Engineer: The target is a pyridoxamine 5'-phosphate oxidase putative domain-containing protein.

Target sequence: MSKEQIKQLEAGKYVSFATLKRSGDYVATPVWFAPLNGYYYLFSAEDAGKVKRLRNFSEARLAPCTVSGKLKGEFMDTQAYLLESPEDIDTALNALHKKYGLSMKITDFLSGLMGKKDKRAYIRVEIPQ

Starting minibinder: PSEAERRLRRIIIRAARRVRERKAREMERELGIPGLTAEHVPLAALLSPEAIDEIIRLIRAEL

Here is the predicted structure of the unmutated complex.
Amino acid sequence: MSKEQIKQLEAGKYVSFATLKRSGDYVATPVWFAPLNGYYYLFSAEDAGKVKRLRNFSEARLAPCTVSGKLKGEFMDTQAYLLESPEDIDTALNALHKKYGLSMKITDFLSGLMGKKDKRAYIRVEIPQ
Amino acid sequence: PSEAERRLRRIIIRAARRVRERKAREMERELGIPGLTAEHVPLAALLSPEAIDEIIRLIRAEL
């Protein structure tokens, strides 16, 4: 990715995050993403399709998008990994809170009301080179 | 928790319910099933970026 492409992507609130199926097709959904220490951090429900796919394959793609997933640029190939250690999860949470502020606090509050706060998966994505 | 914090929590809960009600009406149209309520919409549907953005807009309208 060029420096200009990185700047454009990180200025946005959402990316289309695509994960690989056994069929070889990608499934893309719009997600929040937070840059920290040369990575992007995401989260999802632990039972989501993207998490199931990441257990099988680390191949992923990113594109800048709107909240509805309308693409603002081309998909870029990358690798994405589920985080398991408490240290890595804390890193992801810190990055997400830094970027999303009140939105992340509201999300945590609603998740807590629903008993879902401990049922998240956190994902580290390499910045496309 | 403070009185201001309790008020904010109530505002958040109301905003979340309004979003569930909108999603219930969308479900009625898509499925052709009358009488769906907010209770028929999974709470997990509130955790999408789209739903959170709408919740925040509704919170701001009340402040």

All structures here are computed, and effects on binding are inferred from them rather than measured.

In the first round, what does the binder change P49L do?

Analyst: The modelled interface improves, and this becomes the reference, the design the next change builds on and is compared with. In binder helix 3, P49 rests against target Y14, V31 and W32. Leucine keeps those partners and reaches target P30, probably filling this hydrophobic patch more fully. Elsewhere, binder L47 gains target L110 and K116, while binder I56 loses target I106.

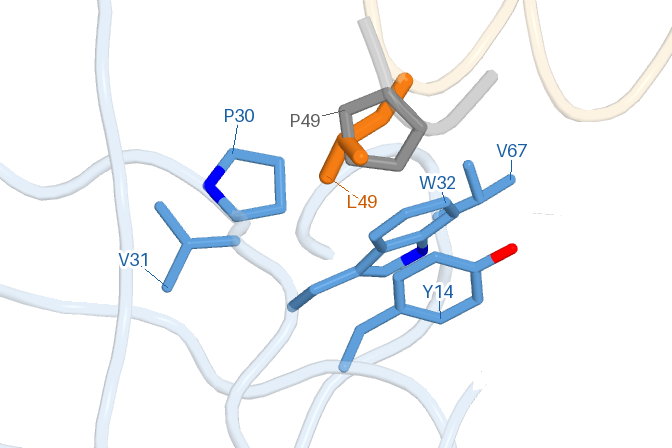
P49L beside target Y14, P30, V31 and W32, with the old side chain gray, the new one orange and target residues blue. In every panel, a dashed line is a polar contact in that particular model; some don't hold up in repeat predictions, and the text doesn't count them.

Engineer: What about L43Y, in helix 2?

Analyst: Predicted affinity is lower, so L43 stays. Both side chains lie against target M114. The larger, more polar tyrosine finds no additional partner, though the contacts alone don't explain the decline.

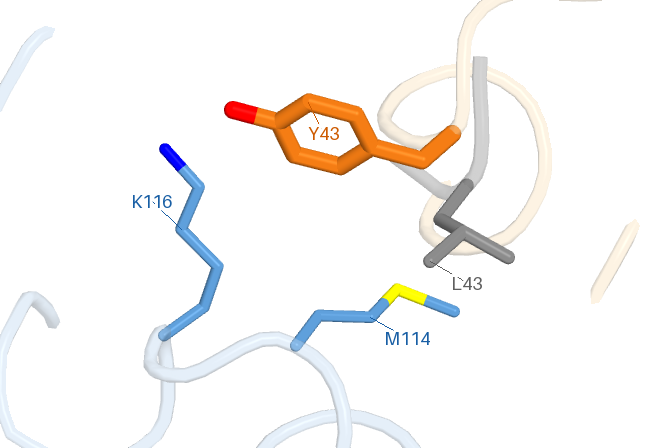
L43Y with target M114 and K116.

Engineer: How does R9I+L46W fare?

Analyst: It is a far poorer predicted binder and is dropped. In the reference, R9 in helix 1 lies against target F109, and L46 in helix 2 against target M114. The variant cannot be placed reliably on the target. Tryptophan may crowd the methionine, or isoleucine may lack arginine's reach, but the effects can't be separated.

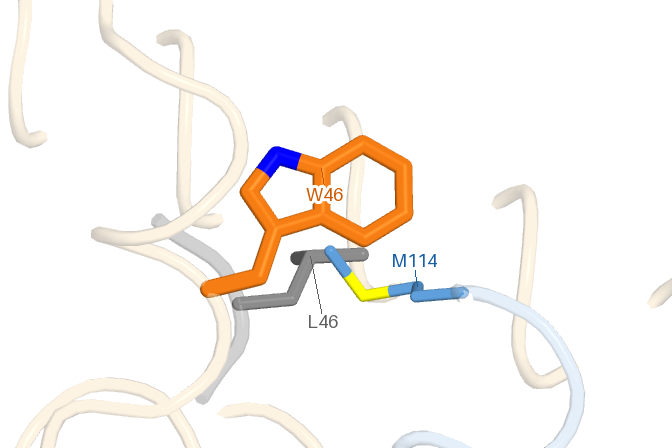
L46W with target M114.

Engineer: And L47Y?

Analyst: Predicted affinity falls sharply, so leucine is kept. Binder L47, in helix 2, nestles among target L110, S111, M114 and K116. With tyrosine no dependable binding arrangement emerges, suggesting that a long, rigid ring fits this space badly.

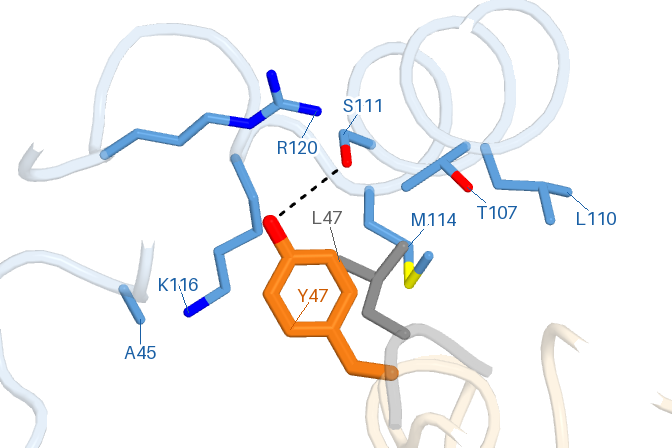
L47Y among target L110, S111, M114 and K116.

Engineer: What happens with L43P+A61E?

Analyst: The pair is predicted to be tolerated, with no clear gain, and the reference stands. Proline preserves leucine's contact with target M114, so a compact side chain seems sufficient there. Binder position 61, in helix 3, has no lasting contact with the target as either alanine or glutamate.

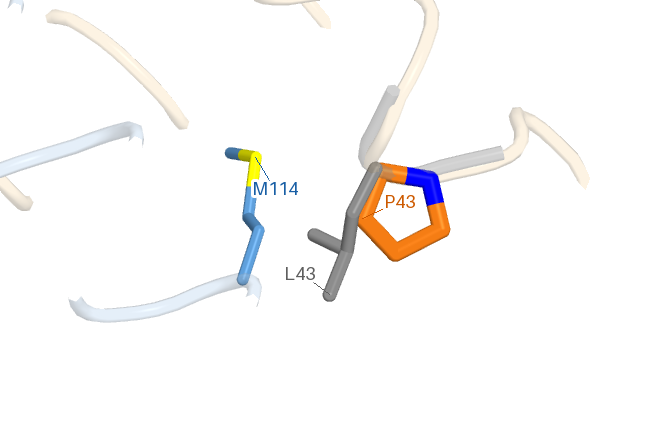
L43P with target M114.

Engineer: What does I55W do in helix 3?

Analyst: It is predicted to be severely damaging and is set aside. Binder I55 only grazes target I106 and L110, and the tryptophan variant's placement is uncertain. Light contact need not mean spare room: the bulky ring may disturb the interface or the binder's own packing.

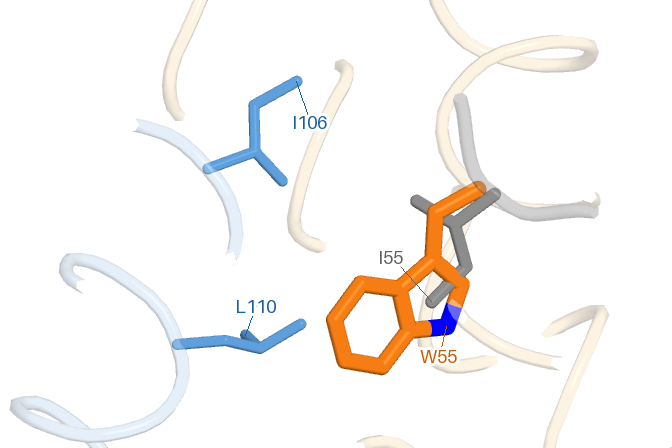
I55W near target I106 and L110.

Engineer: And L47P+I55V?

Analyst: Predicted affinity is much lower, and neither change is kept. Binder L47 normally meets the patch around target L110 and M114, with binder I55 brushing target I106 and L110, but this variant has no trustworthy docking. Proline could distort helix 2, and both changes remove nonpolar surface. Either could be responsible.

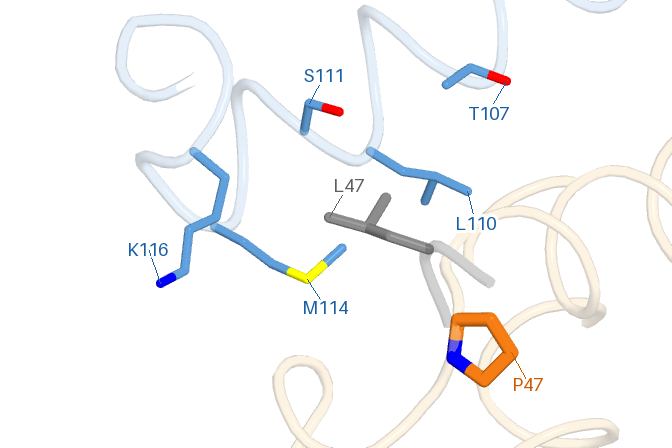
L47P laid onto the earlier design's pose, with target L110, S111, M114 and K116.

Engineer: How about L49F?

Analyst: This is a poorer predicted binder, so L49 remains. Leucine covers target Y14, P30, V31 and W32, whereas phenylalanine leaves the binding geometry in doubt. Since leucine does better than both proline and phenylalanine, the patch appears to prefer an intermediate size or a more adaptable shape.

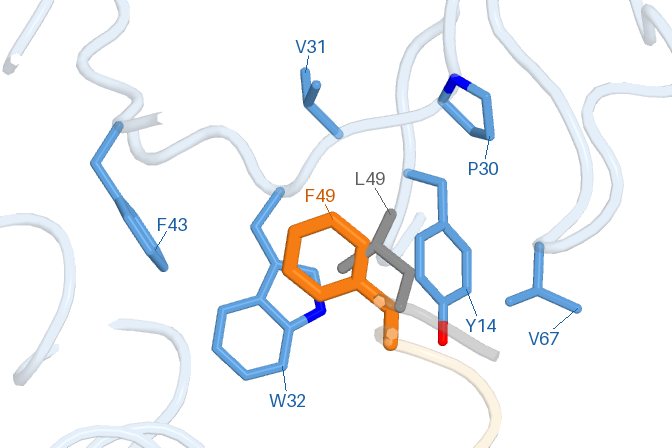
L49F with target Y14, P30, V31 and W32.

Engineer: What comes of I59V, in helix 3?

Analyst: Predicted affinity rises substantially, making this the reference. Valine is one carbon smaller and touches target I106, just as isoleucine does. Binder L49 and D53 gain contact with target V67, and binder I13 recovers its starting contact with target F109. The trim may let the whole binder settle more snugly.

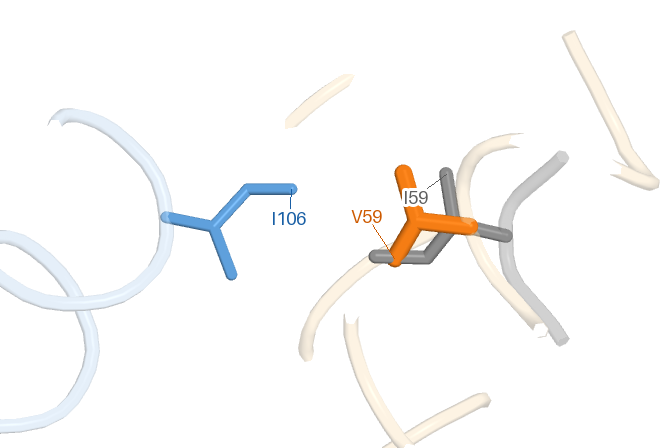
I59V with target I106.

Engineer: And I13L, in helix 1?

Analyst: Predicted affinity is essentially unchanged, and I13 is retained. Both isomers sit against target F109, whose ring seems to accept either branching pattern.

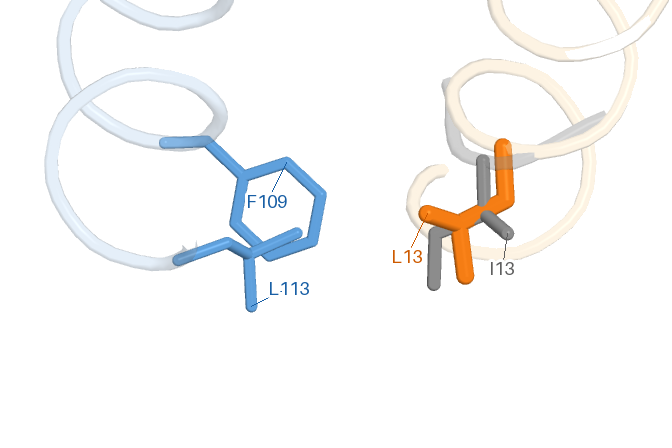
I13L near target F109 and L113.

Engineer: What does the round with D53Y show?

Analyst: The modelled interface deteriorates badly, so aspartate stays. From helix 3, D53 forms a salt bridge with target K13, hydrogen bonds to target Y14 and touches target V67. The tyrosine variant has no convincing bound position. Losing the charge and adding bulk at this polar site are both plausible causes.

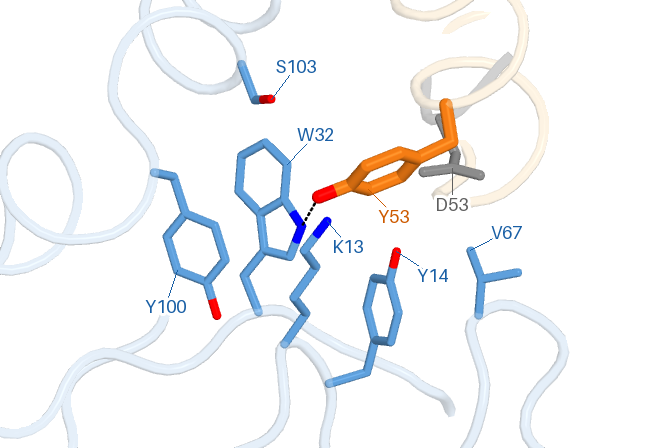
D53Y with target K13, Y14 and V67.

Engineer: What about R60L, further along that helix?

Analyst: It is predicted to be tolerated, without enough difference to replace the reference. Binder R60 leans on target L102 and hydrogen bonds to target S103. Leucine loses that bond and only skims L102, which suggests arginine's contacts bring little net benefit.

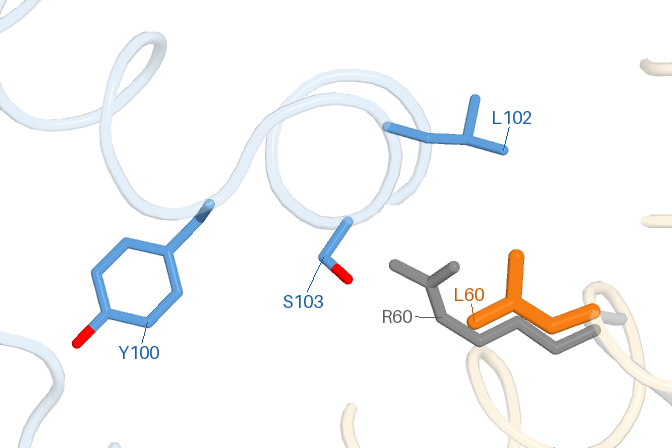
R60L with target Y100, L102 and S103.

Engineer: How does P42D turn out?

Analyst: Predicted affinity falls steeply, and proline is kept. Neither residue at this binder loop position holds a contact with the target, and binder E50 even gains one with target V67, so the contacts don't account for the loss. Proline's rigidity may help position helix 2.

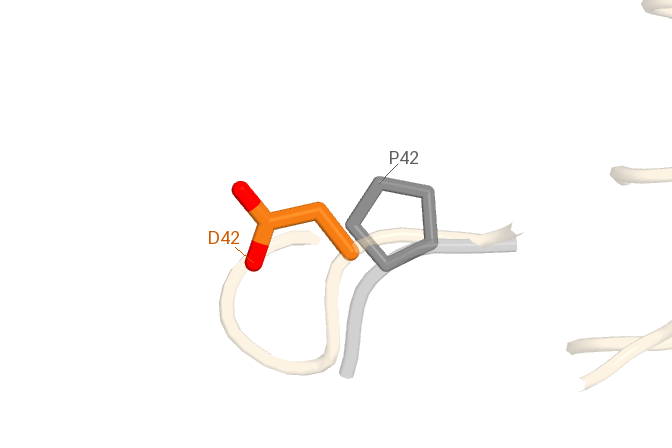
P42D, with no target residue close enough to be drawn.

Engineer: And L47Y+I52V?

Analyst: The pair makes a much poorer predicted binder and is discarded. At binder position 47, tyrosine keeps target M114 and K116 but loses L110. At position 52 in helix 3, valine meets target T107 in place of W32. L47Y alone is very damaging in the earlier prediction and might explain this result, leaving the effect of I52V unknown.

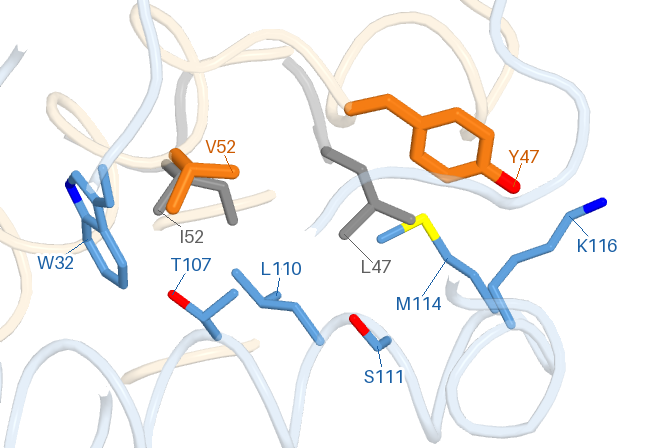
L47Y+I52V with target W32, T107, L110, M114 and K116.

Engineer: What about I55F?

Analyst: It is predicted to be highly damaging, so I55 stays. In this reference the isoleucine rests on target L110, while the variant cannot be docked with confidence. Taken with I55W, this points to a space too tight for aromatic rings.

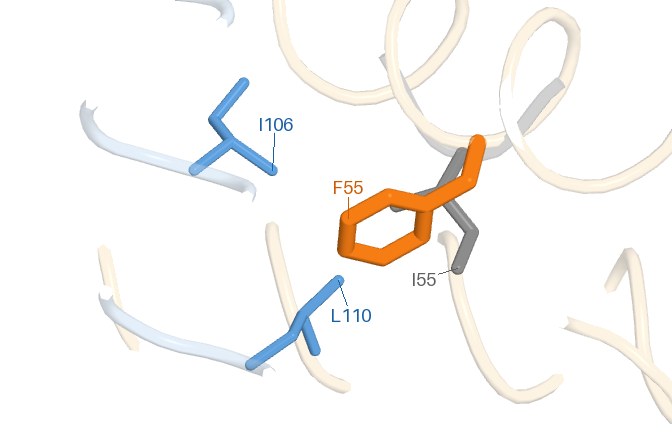
I55F laid onto the earlier design's pose, with target I106 and L110.

Engineer: What does I56A+R60Y do?

Analyst: The modelled interface improves, and both changes enter the reference. Binder I56 contacts target W32, S103 and I106, whereas alanine merely brushes the last two. Binder Y60 keeps arginine's contact with target L102 but not its hydrogen bond to S103.

Along helix 3, I52 gains target S103, I55 gains target I106 and V59 gains target L102. Meanwhile binder L47 loses target K116, and binder L49 and D53 lose target V67. Alanine may let the helices approach while tyrosine covers the target leucine, but neither change can be credited alone.

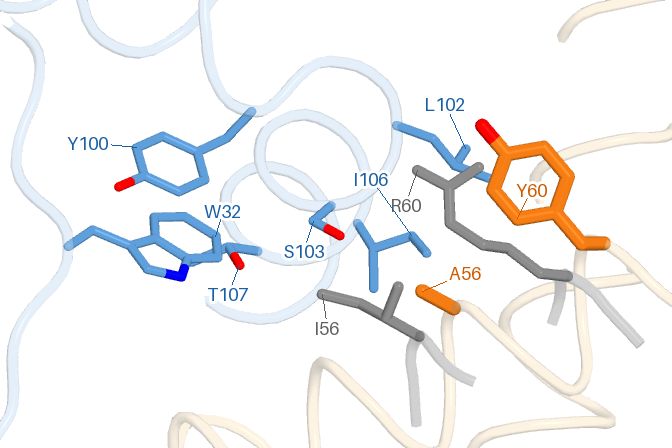
I56A+R60Y with target W32, L102, S103 and I106.

Engineer: And L8A, in helix 1?

Analyst: Predicted affinity is lower, so leucine remains. Binder L8 reaches target L102, while alanine makes no sustained contact. It is probably too short to help bury that hydrophobic side chain.

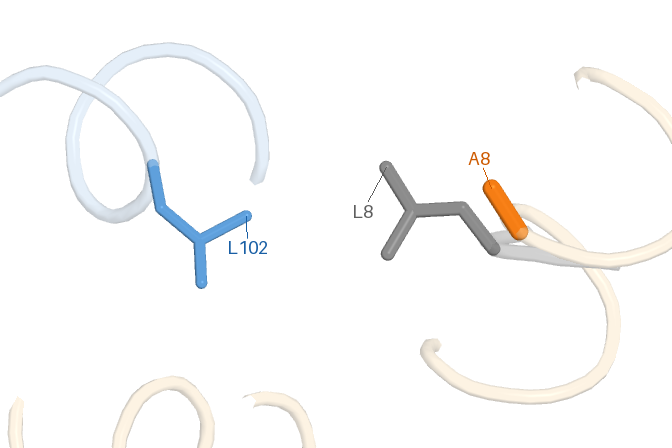
L8A with target L102.

Engineer: How about E50A, in helix 3?

Analyst: Predicted affinity holds about level, and the reference keeps E50. Glutamate lies against target V67, which alanine scarcely reaches. That contact between a charged residue and a nonpolar one appears to contribute little.

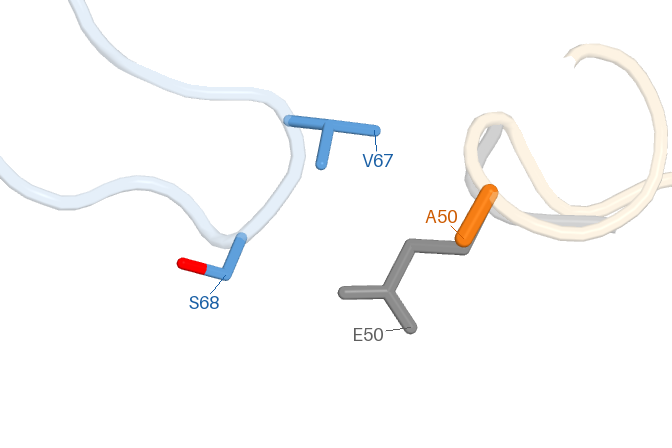
E50A near target V67 and S68.

Engineer: What happens with I13F+Y60W?

Analyst: The modelled interface deteriorates, and neither change is adopted. Phenylalanine loses the contact binder I13 makes with target F109, while tryptophan stays on target L102 as tyrosine does. Binder L8 also loses target L102, and binder L46 loses target M114. The added bulk may shift the binder, though which change is responsible is unclear.

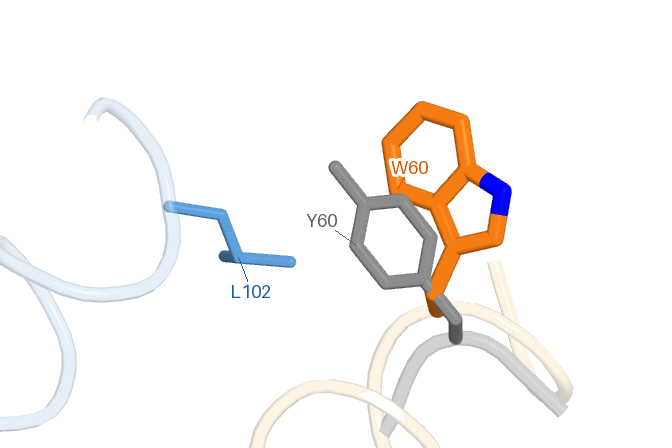
Y60W with target L102.

Engineer: Which design is best overall?

Analyst: The one carrying P49L+I56A+I59V+R60Y. It is a far better predicted binder than the start, and its interface is modelled with confidence.

Its sequence: PSEAERRLRRIIIRAARRVRERKAREMERELGIPGLTAEHVPLAALLSLEAIDEIARLVYAEL

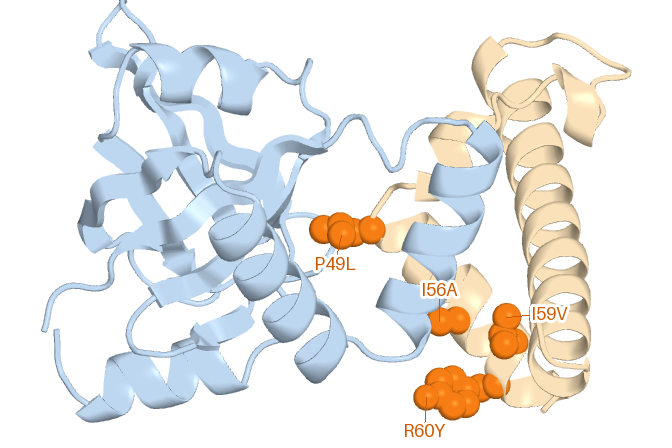
The whole final complex, with the target pale blue, the binder pale orange and side chains that differ from the start as orange spheres.

Engineer: What does this target want from a binder?

Analyst: The predictions favor a closely fitted, mostly aliphatic surface with a charged anchor. Leucine at binder position 49 suits target Y14, P30, V31 and W32, with binder I52 alongside. Aspartate at 53 supplies the anchor, pairing with target K13 and Y14.

The target helix from L102 to M114 takes most of the remaining hydrophobic cover. Binder L8, V59 and Y60 gather at target L102, and binder I12, I55 and V59 at target I106. Binder R9, I12 and I13 meet target F109, while binder L43, L46 and L47 surround target M114. Valine is favored over isoleucine at 59, and A56 with Y60 is favored as a pair. Binder positions 50 and 61 look more forgiving.

The predictions argue against the aromatic replacements at binder positions 43, 47, 49, 53 and 55, against shortening L8 to alanine, and against exchanging the loop's P42 for aspartate, even though that proline has no stable contact with the target.